# Antibody Fv mutants against an SRPBCC family protein from Gammaproteobacteria

Target (residues named without a prefix): MPSKQPTTERSRRHFEREQRIRAAPAAVFPLLCPVREYDWIPEWECRLVYTKSGIAESGCIFQTDREADDGIDTWVISRHEPNRAIAFVRVNKLRVMLYEIELEPLGEDASRLTWRQTVTALDERGDRHVDALREEDFAQTVAKLEALLNDYLG

Starting Fv (heavy chain H: and light chain L:, each numbered sequentially): VH: EVQLVESGGGLVQPGGSLRLSCAASGFTFSPYFMHWVRQAPGKGLEWVARIRFDDGDTRYADSVKGRFTISADTSKNTAYLQMNSLRAEDTAVYYCARKRDSGDPGDPSFSYWGQGTLVTVSS VL: DIQMTQSPSSLSASVGDRVTITCRASQDRGNVISLLLAWYQQKPGKAPKLLIYWADRLQSGVPSRFSGSGSGTDFTLTISSLQPEDFATYYCQQVTVNSWTFGQGTKVEIK

Here is the predicted structure of the unmutated complex.
């Protein structure tokens, strides 16, 4: 009887962190976009591959190059719910990353953002890469983005 | 091998003009940003200008606004600095510089520098 | 604009000494500056070389005797045991969107 099971042997890590942003979700959400990130992330670079609207949308594709990640990442926006949530599939030859950001209002003038990242290795080299990922590095990245967002908005 | 190479420096009189070039090679992506940083003799580093290759957006230090123009030729991976109305205080070694990471909120610091080209503004 | 002031302007030290250089920002932008502060080394006739980014992260290939620290407006570069190749001028730099500012430099000389 043919049965298809994923290998349970590949390394997989899950990270989650919250931010407090001093603006309502409607002001924050448009900034979570490869085109708008040029406005608030110092030296942001990407190669826009596909978008109908010219900004973030479901099915938008862009690429980044990170030397630490062994070359080019391809990003696909897999979920785009205005003012509520955006998600990405981010892929290179070592691993697949599911990256989600959810927004909740905190009164009239603030938002809680929850950043979730799940990383799954694609092969033995990927296993070593994923096993080396540290929660502290994710936490620092989210804190950096919180500071940059609040500085831009504030 | 990643390289940035400046050229075009030289001696010029006050009020004159000069164009510097910065050729980039060995990068995986074309440079999205290129910066010019200058250093007067015996002095510290001063940021001068930046261009974003994908849309041509430019920024300038107040000391050079209206006199210097940064531009790029993306097909040659080359940035240019057109310097007009030169003054004695513009005398410096001019470096081009670029960050390493192109995406994510990575390191915006200048990981790559050229060797520099000397501009001397003197009568 | 954010001004970056280094101290001292110069210092003399011997091989093996612990060296501390400070850099102060003219404005407090919360923790943004600490997340985007860099340190560079420059030897005579050479281009600057990146040592530290994000105030305390070592650039690849930089010896572990170099370390950075600080937050808010006050930042420090430390060389735990000075080596002959460390005699140079050191610069801090802040990098935010549309703002790139260097300190004036600190020259480290042989005593």
């Amino acid at each position: 009887m043919p049965s298809k099971q994923p290998t349970t042997e590949r390394s997989r890590r899950h990270f989650e962190r919250e931010q407090r942003i001093r603006a309502a979700p409607a002001a924050v959400f448009p900034l979570l976009c490869p085109v708008r990130e040029y406005d608030w992330i110092p030296e942001w670079e990407c190669r826009l591959v596909y978008t109908k609207s010219g900004i973030a949308e479901s099915g938008c594709i862009f690429q980044t190059d990170r030397e630490a990640d062994d070359g080019i990442d391809t990003w696909v926006i897999s979920r785009h719910e205005p003012n509520r949530a955006i998600a990405f599939v981010r892929v290179n030859k070592l691993r697949v990353m599911l990256y989600e950001i959810e927004l909740e209002p905190l009164g009239e003038d603030a938002s809680r953002l929850t950043w979730r990242q799940t990383v799954t290795a694609l092969d033995e080299r990927g296993d070593r890469h994923v096993d080396a990922l540290r929660e502290e590095d994710f936490a620092q990245t989210v804190a950096k983005l919180e500071a940059l967002l609040n500085d831009y908005l504030g | 091998e990643v390289q940035l190479v400046e050229s075009g420096g030289g001696l010029v009189q006050p009020g004159g003009s000069l164009r510097l070039s910065c050729a980039a090679s060995g990068f995986t992506f074309s440079p999205y940003f290129m910066h010019w940083v200058r250093q007067a003799p015996g002095k510290g580093l001063e940021w001068v200008a930046r261009i974003r290759f994908d849309d041509g957006d430019t920024r300038y230090a107040d000391s050079v606004k209206g006199r210097f123009t940064i531009s790029a030729d993306t097909s040659k991976n080359t940035a240019y600095l057109q310097m007009n109305s030169l003054r004695a205080e513009d005398t410096a070694v001019y470096y081009c510089a670029r960050k390493r990471d192109s995406g994510d909120p990575g390191d915006p610091s200048f990981s790559y520098w050229g060797q520099g080209t000397l501009v001397t503004v003197s009568s | 604009d954010i001004q970056m002031t280094q101290s001292p302007s110069s210092l003399s030290a011997s091989v093996g000494d612990r060296v501390t250089i400070t850099c102060r920002a003219s404005q407090d932008r919360g923790n943004v500056i600490s997340l985007l502060l860099a340190w560079y080394q420059q030897k005579p006739g050479k281009a600057p070389k990146l040592l530290i980014y994000w105030a305390d992260r070592l650039q690849s290939g930089v010896p572990s005797r170099f370390s950075g620290s600080g937050s808010g407006t006050d930042f420090t570069l430390t060389i735990s045991s000075l080596q002959p190749e460390d005699f140079a001028t050191y610069y801090c730099q802040q990098v935010t969107v549309n703002s790139w500012t260097f300190g004036q430099g600190t020259k480290v000389e042989i005593k």

All structures and binding outcomes described here were computed, and none was measured.

## 1. H:Y32G

In CDR-H1 of the starting design, the first reference, H:Y32 lay against E45, C46 and R47 and hydrogen-bonded to the backbone of the latter two. Replacing it with glycine was predicted to leave binding about unchanged. Glycine only grazed E45, while H:F29 lost Q63 and H:F33 lost E45. The tyrosine's contacts apparently counted for less than their extent suggested.

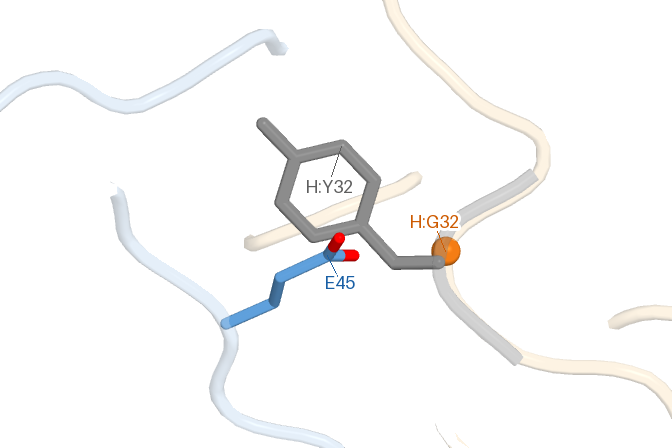
H:Y32G near E45, with the old binder overlaid on the new pose, the old side chain in gray, the new residue in orange and target residues in blue. In every panel, a dashed line is a polar contact in that particular model; the text follows the consensus of the predictions, so the two can differ.

## 2. H:D54T

H:D54 in CDR-H2 formed a hydrogen bond with Y38. The threonine mutant ranked about level with the reference and was not kept. Threonine hardly reached Y38, though H:Y32 now touched that ring, and a hydrogen bond to E67 passed from H:Y112 to H:D101, which bound its backbone. Shedding a negative charge near an acidic surface may have offset the lost bond to Y38.

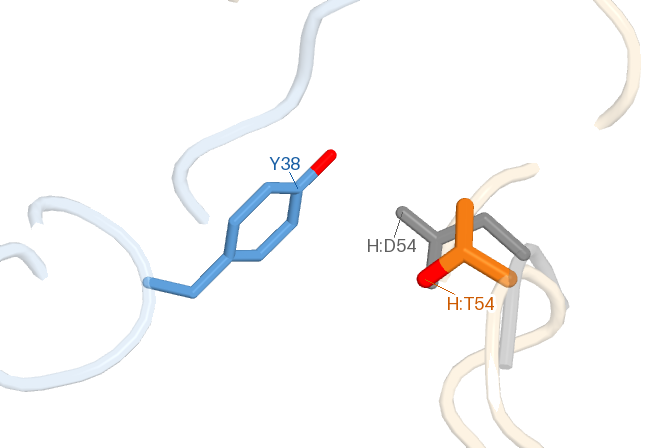
H:D54T beside Y38.

## 3. H:P108N

The ring of H:P108 in CDR-H3 rested on the target loop residues P42 and E43. Asparagine here was predicted to impair binding. The mutant could not be placed reliably on the target, so its contacts were unknown. Proline probably supplied a compact surface and a backbone restraint that a flexible, polar residue could not.

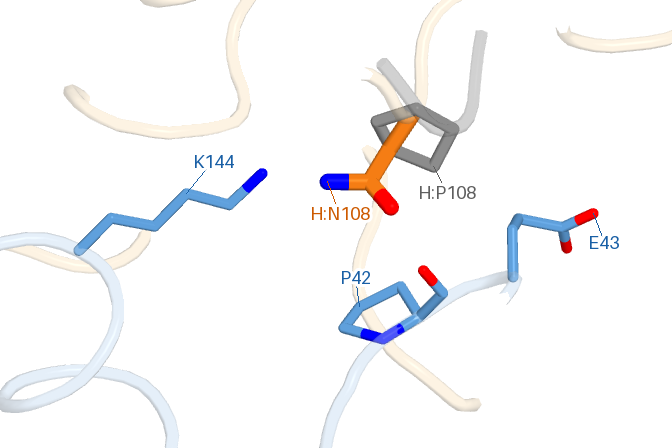
H:P108N with P42, E43 and K144.

## 4. H:D54N

This mutation put an amide in place of the CDR-H2 carboxylate that hydrogen-bonded to Y38. It was predicted to strengthen binding, and the mutant became the reference. Asparagine kept the bond to Y38, although H:Y32 lost R47 and H:F33 lost its backbone hydrogen bond to E45. Threonine had given up both the charge and the bond to Y38, so the likely advantage was removing the charge while keeping the bond.

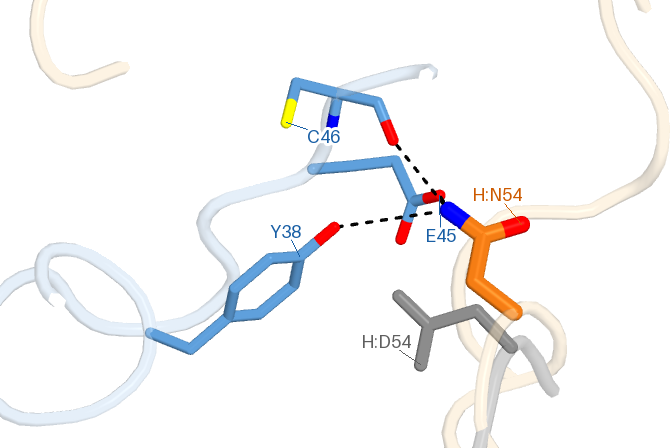
H:D54N with Y38, E45 and C46.

## 5. H:R52T

Also in CDR-H2, H:R52 leaned on Y38. The threonine mutant was inferior by the score. Its short side chain made no lasting contact with the target. Arginine's reach and flat guanidinium group, well suited to lying against an aromatic ring, were plausibly what went missing.

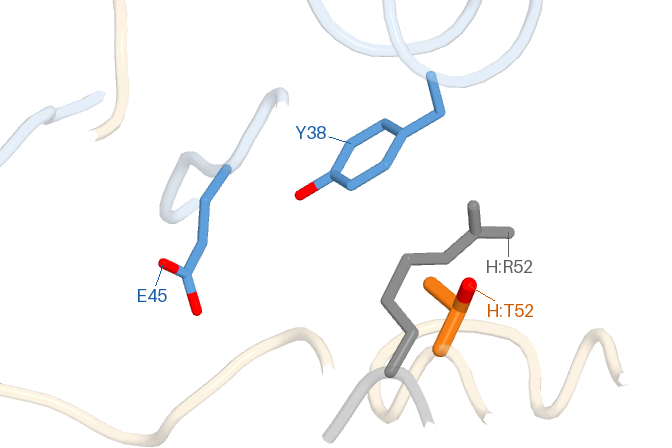
H:R52T with Y38 and E45.

## 6. H:G103F

H:G103 in CDR-H3 had only marginal contact with R66. With phenylalanine in its place, the design ranked worse. The ring merely skimmed R66 and R90, the salt-bridge partners of neighboring H:D104. It may have been awkward to accommodate so much bulk with no nonpolar surface to bury it against.

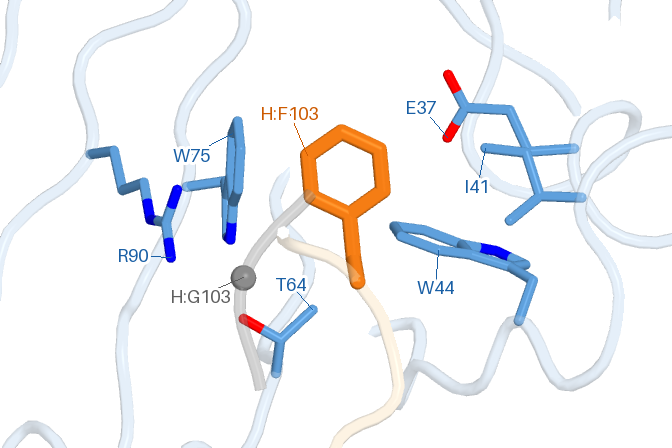
H:G103F with E37, I41, W44, T64, W75 and R90, the old binder overlaid on the new pose.

## 7. L:W54L

L:W54 in CDR-L2 lay against K144 on a target helix. Leucine was predicted to weaken binding. It stayed only at the fringe of K144. A broad indole can cover a lysine's aliphatic stem and interact favorably with its charge, and the smaller, nonaromatic leucine presumably did neither well.

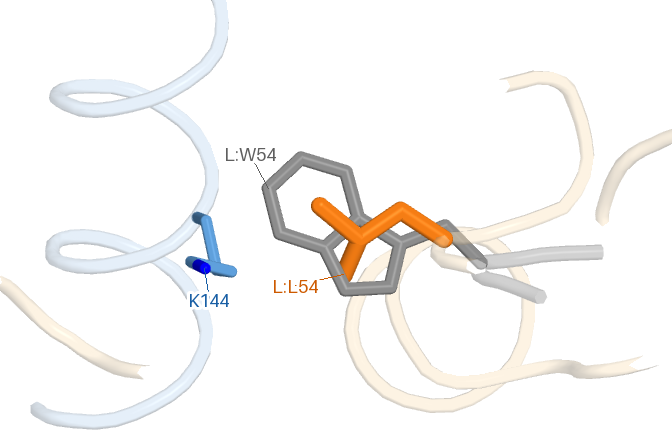
L:W54L beside K144.

## 8. H:G106F

In the reference, H:G106 of CDR-H3 just brushed R66 and K144. The phenylalanine mutant ranked worse. Its ring did find new contacts with I41, T141 and L145, but H:D104 lost its salt bridge to R90. The added bulk may have shifted the loop at a cost greater than the hydrophobic gain.

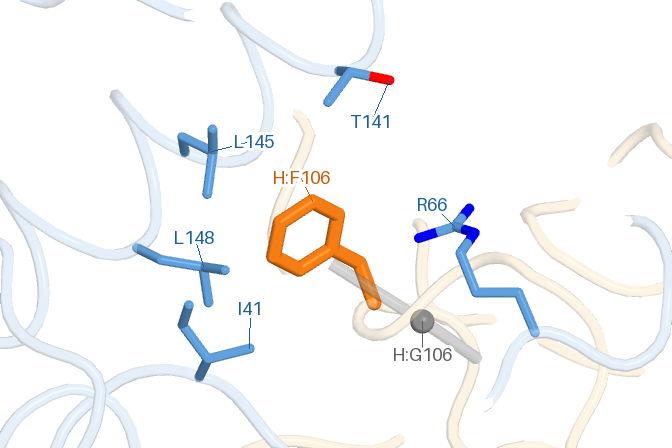
H:G106F among I41, R66, T141, L145 and L148.

## 9. H:G103P

Proline replaced the CDR-H3 glycine that sat at the edge of R66. No clear change in binding was predicted, and glycine stayed. Proline touched A68 and H:D104 gained a hydrogen bond to T141, while H:T28 lost its packing against D65 and I72, among other shifts. Since a rigid residue was tolerated, the earlier penalty for phenylalanine more likely reflected size than lost flexibility.

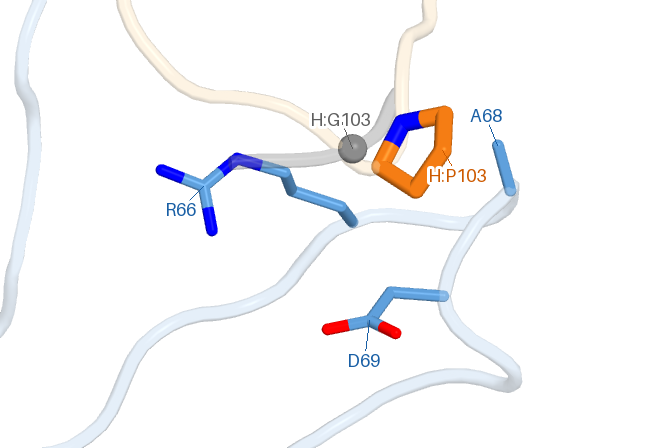
H:G103P with R66, A68 and D69.

## 10. H:F33I

H:F33 in CDR-H1 contacted E43 and W44 in the reference. Isoleucine was predicted to improve binding and was carried forward alongside H:D54N. It sat against E43 and E45 and restored the backbone hydrogen bond to E45 seen in the starting design, though H:F29 lost Q63. The smaller, branched side chain probably let the backbone settle more favorably against this target loop.

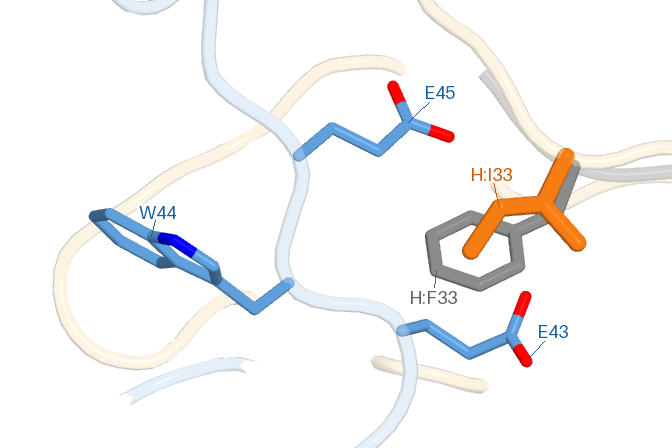
H:F33I with E43, W44 and E45.

## 11. H:K99E

H:K99 in CDR-H3 ran alongside E43 and E45. Reversing its charge with glutamate was predicted to impair binding severely. The new residue touched only E43, H:D101 came close to the like-charged E67, and H:P105 lost L145. The likeliest cause was repulsion, since a carboxylate now faced glutamates that the lysine had complemented.

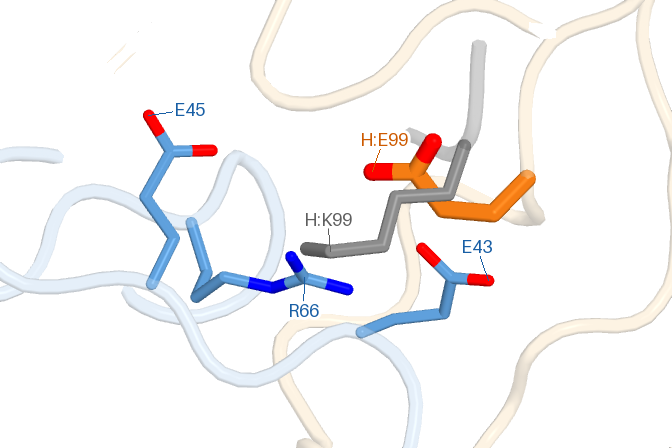
H:K99E with E43, E45 and R66.

## 12. H:T28H

H:T28 in CDR-H1 hydrogen-bonded to D65 and nestled against D65 and I72. The histidine mutant was superior by the score and became the reference, now carrying H:T28H, H:F33I and H:D54N. Histidine preserved those interactions and extended to G71, while H:D101 gained contact with E67. The imidazole seemingly covered more of the strand surface without sacrificing the hydrogen bond.

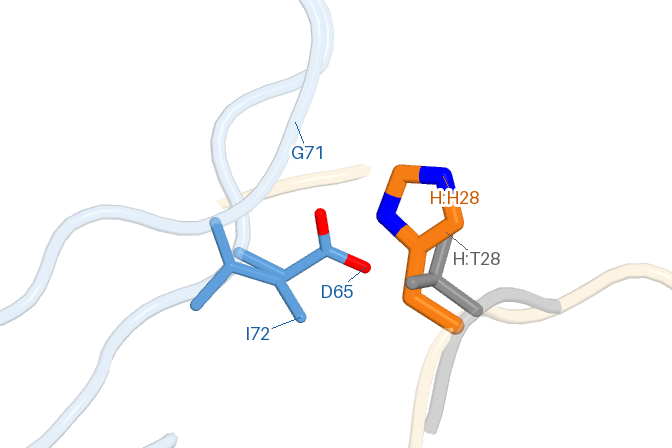
H:T28H with D65, G71 and I72.

## 13. H:R98D

At the base of CDR-H3, H:R98 formed a salt bridge with E45. Aspartate was predicted to weaken binding. It had no persistent target contact, and the salt bridge that H:K99 made to E45 in the reference also disappeared. Together with H:K99E, this suggested that E45 needed positive partners.

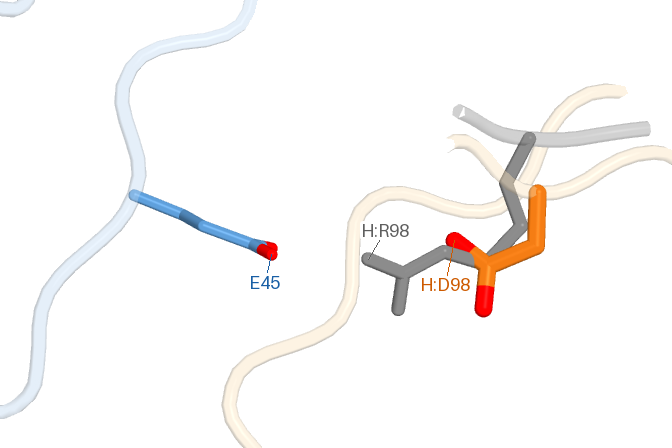
H:R98D near E45.

## 14. H:D101S

H:D101 in CDR-H3 pressed against D65 and E67, close to their like charges. Serine scored about the same, so the aspartate was retained. The mutant kept contact with both residues and removed the charge conflict. That this brought no clear gain suggested that repulsion here was mild, perhaps because nearby R66 or solvent tempered it.

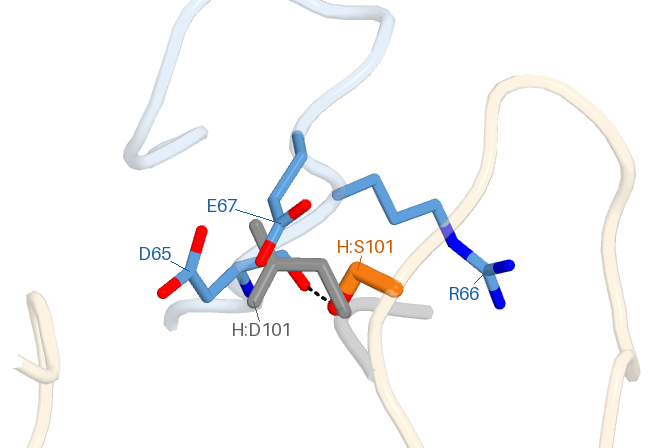
H:D101S with D65, R66 and E67.

## 15. H:R52K

Lysine replaced the CDR-H2 arginine resting on Y38, conserving its charge. The mutant ranked worse than the reference. Lysine still reached Y38, and H:P105 gained T141, but H:K99 lost its salt bridge to E45 and L:V97 lost I41. With threonine also inferior, the position appeared to depend on arginine's shape, as charge and contact with Y38 were not enough.

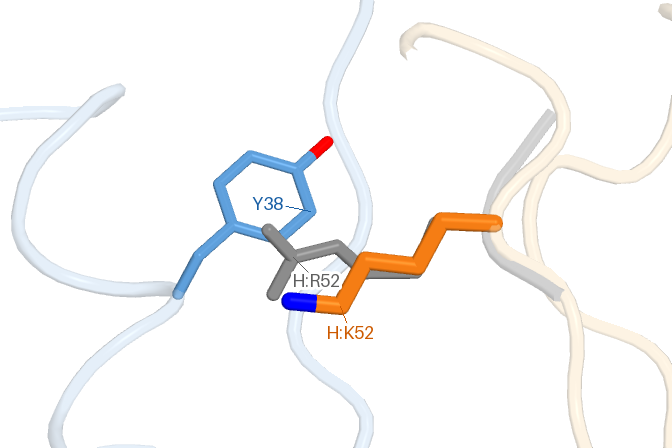
H:R52K beside Y38.

## 16. H:Y32H

By this stage, H:Y32 in CDR-H1 contacted only E45. Histidine was predicted to make little difference to binding and was not adopted. It kept that contact, formed a hydrogen bond to E45 through its own backbone, and made another to the backbone of C46. As with glycine, altered contacts at this position scarcely moved the ranking.

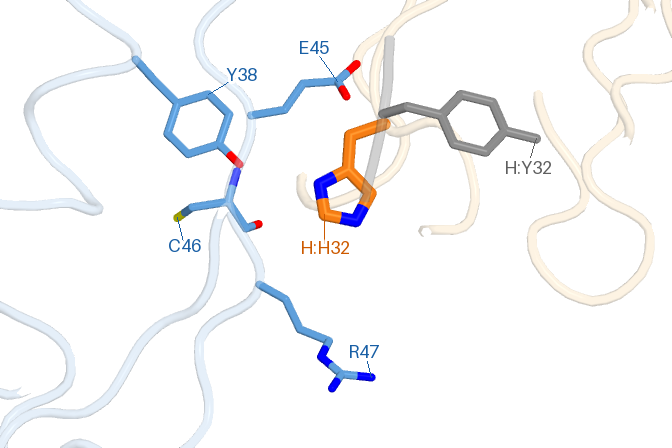
H:Y32H with Y38, E45, C46 and R47.

## 17. H:P108F

This mutation exchanged the CDR-H3 proline lying on P42 and E43 for phenylalanine. The result was inferior by the score. The aromatic ring touched E43 but not P42, and H:K99 lost its salt bridge to E45. Neither a polar nor a large hydrophobic residue had matched proline, which pointed to its compact shape and backbone restraint.

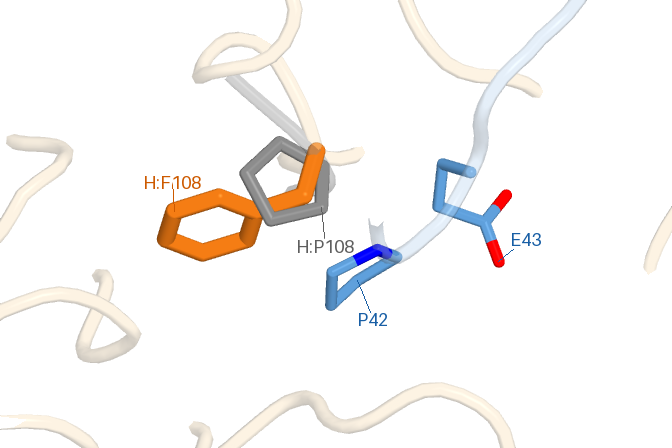
H:P108F with P42 and E43.

## The final design

The best design was the mutant from section 12, combining H:T28H, H:F33I and H:D54N with an unchanged light chain. It ranked far better than the starting design, and its interface was predicted with confidence.

Final Fv: VH: EVQLVESGGGLVQPGGSLRLSCAASGFHFSPYIMHWVRQAPGKGLEWVARIRFNDGDTRYADSVKGRFTISADTSKNTAYLQMNSLRAEDTAVYYCARKRDSGDPGDPSFSYWGQGTLVTVSS VL: DIQMTQSPSSLSASVGDRVTITCRASQDRGNVISLLLAWYQQKPGKAPKLLIYWADRLQSGVPSRFSGSGSGTDFTLTISSLQPEDFATYYCQQVTVNSWTFGQGTKVEIK

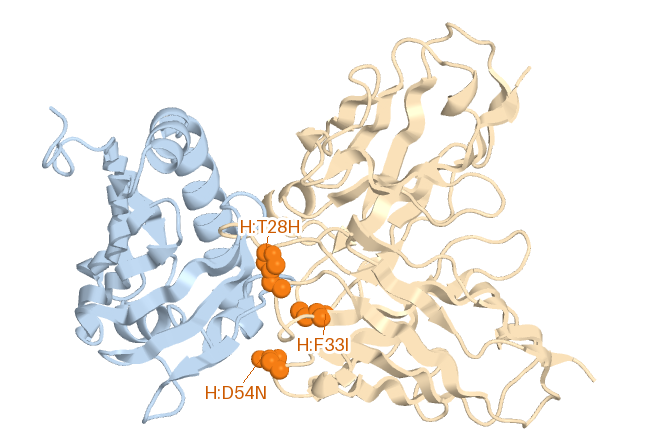
The whole final complex, with the target in pale blue, the binder in pale orange and the side chains that differ from the start as orange spheres.

## What this target wants from a binder

The predictions favor positive charge facing the acidic loop at E43 and E45, supplied by H:R98 and H:K99. Around that loop they favor compact shapes: proline at H:108 against P42 and E43, and isoleucine at H:33 with its backbone bonded to E45. At Y38 the preferred partners were arginine at H:52 and a neutral hydrogen-bonding amide at H:54. Histidine at H:28 suited D65, G71 and I72, and tryptophan at L:54 suited K144.

The modelled interface also included salt bridges from H:D104 to R66 and R90 and from L:R29 to D151, and hydrogen bonds from H:H35 and L:W100 to E43. H:F29, H:P105 and L:V97 added packing. None of these residues was mutated, so their individual worth remained untested. H:Y32 and H:D101 tolerated the replacements tried, without a clear gain.

The predictions argue most strongly against an acidic residue at H:99, and also against one at H:98. They likewise disfavor bulky rings at H:103, H:106 and H:108, leucine at L:54, and even the conservative lysine at H:52. Extra contacts alone did not reliably help, and each predicted gain came from a modest change to a residue that already touched the target.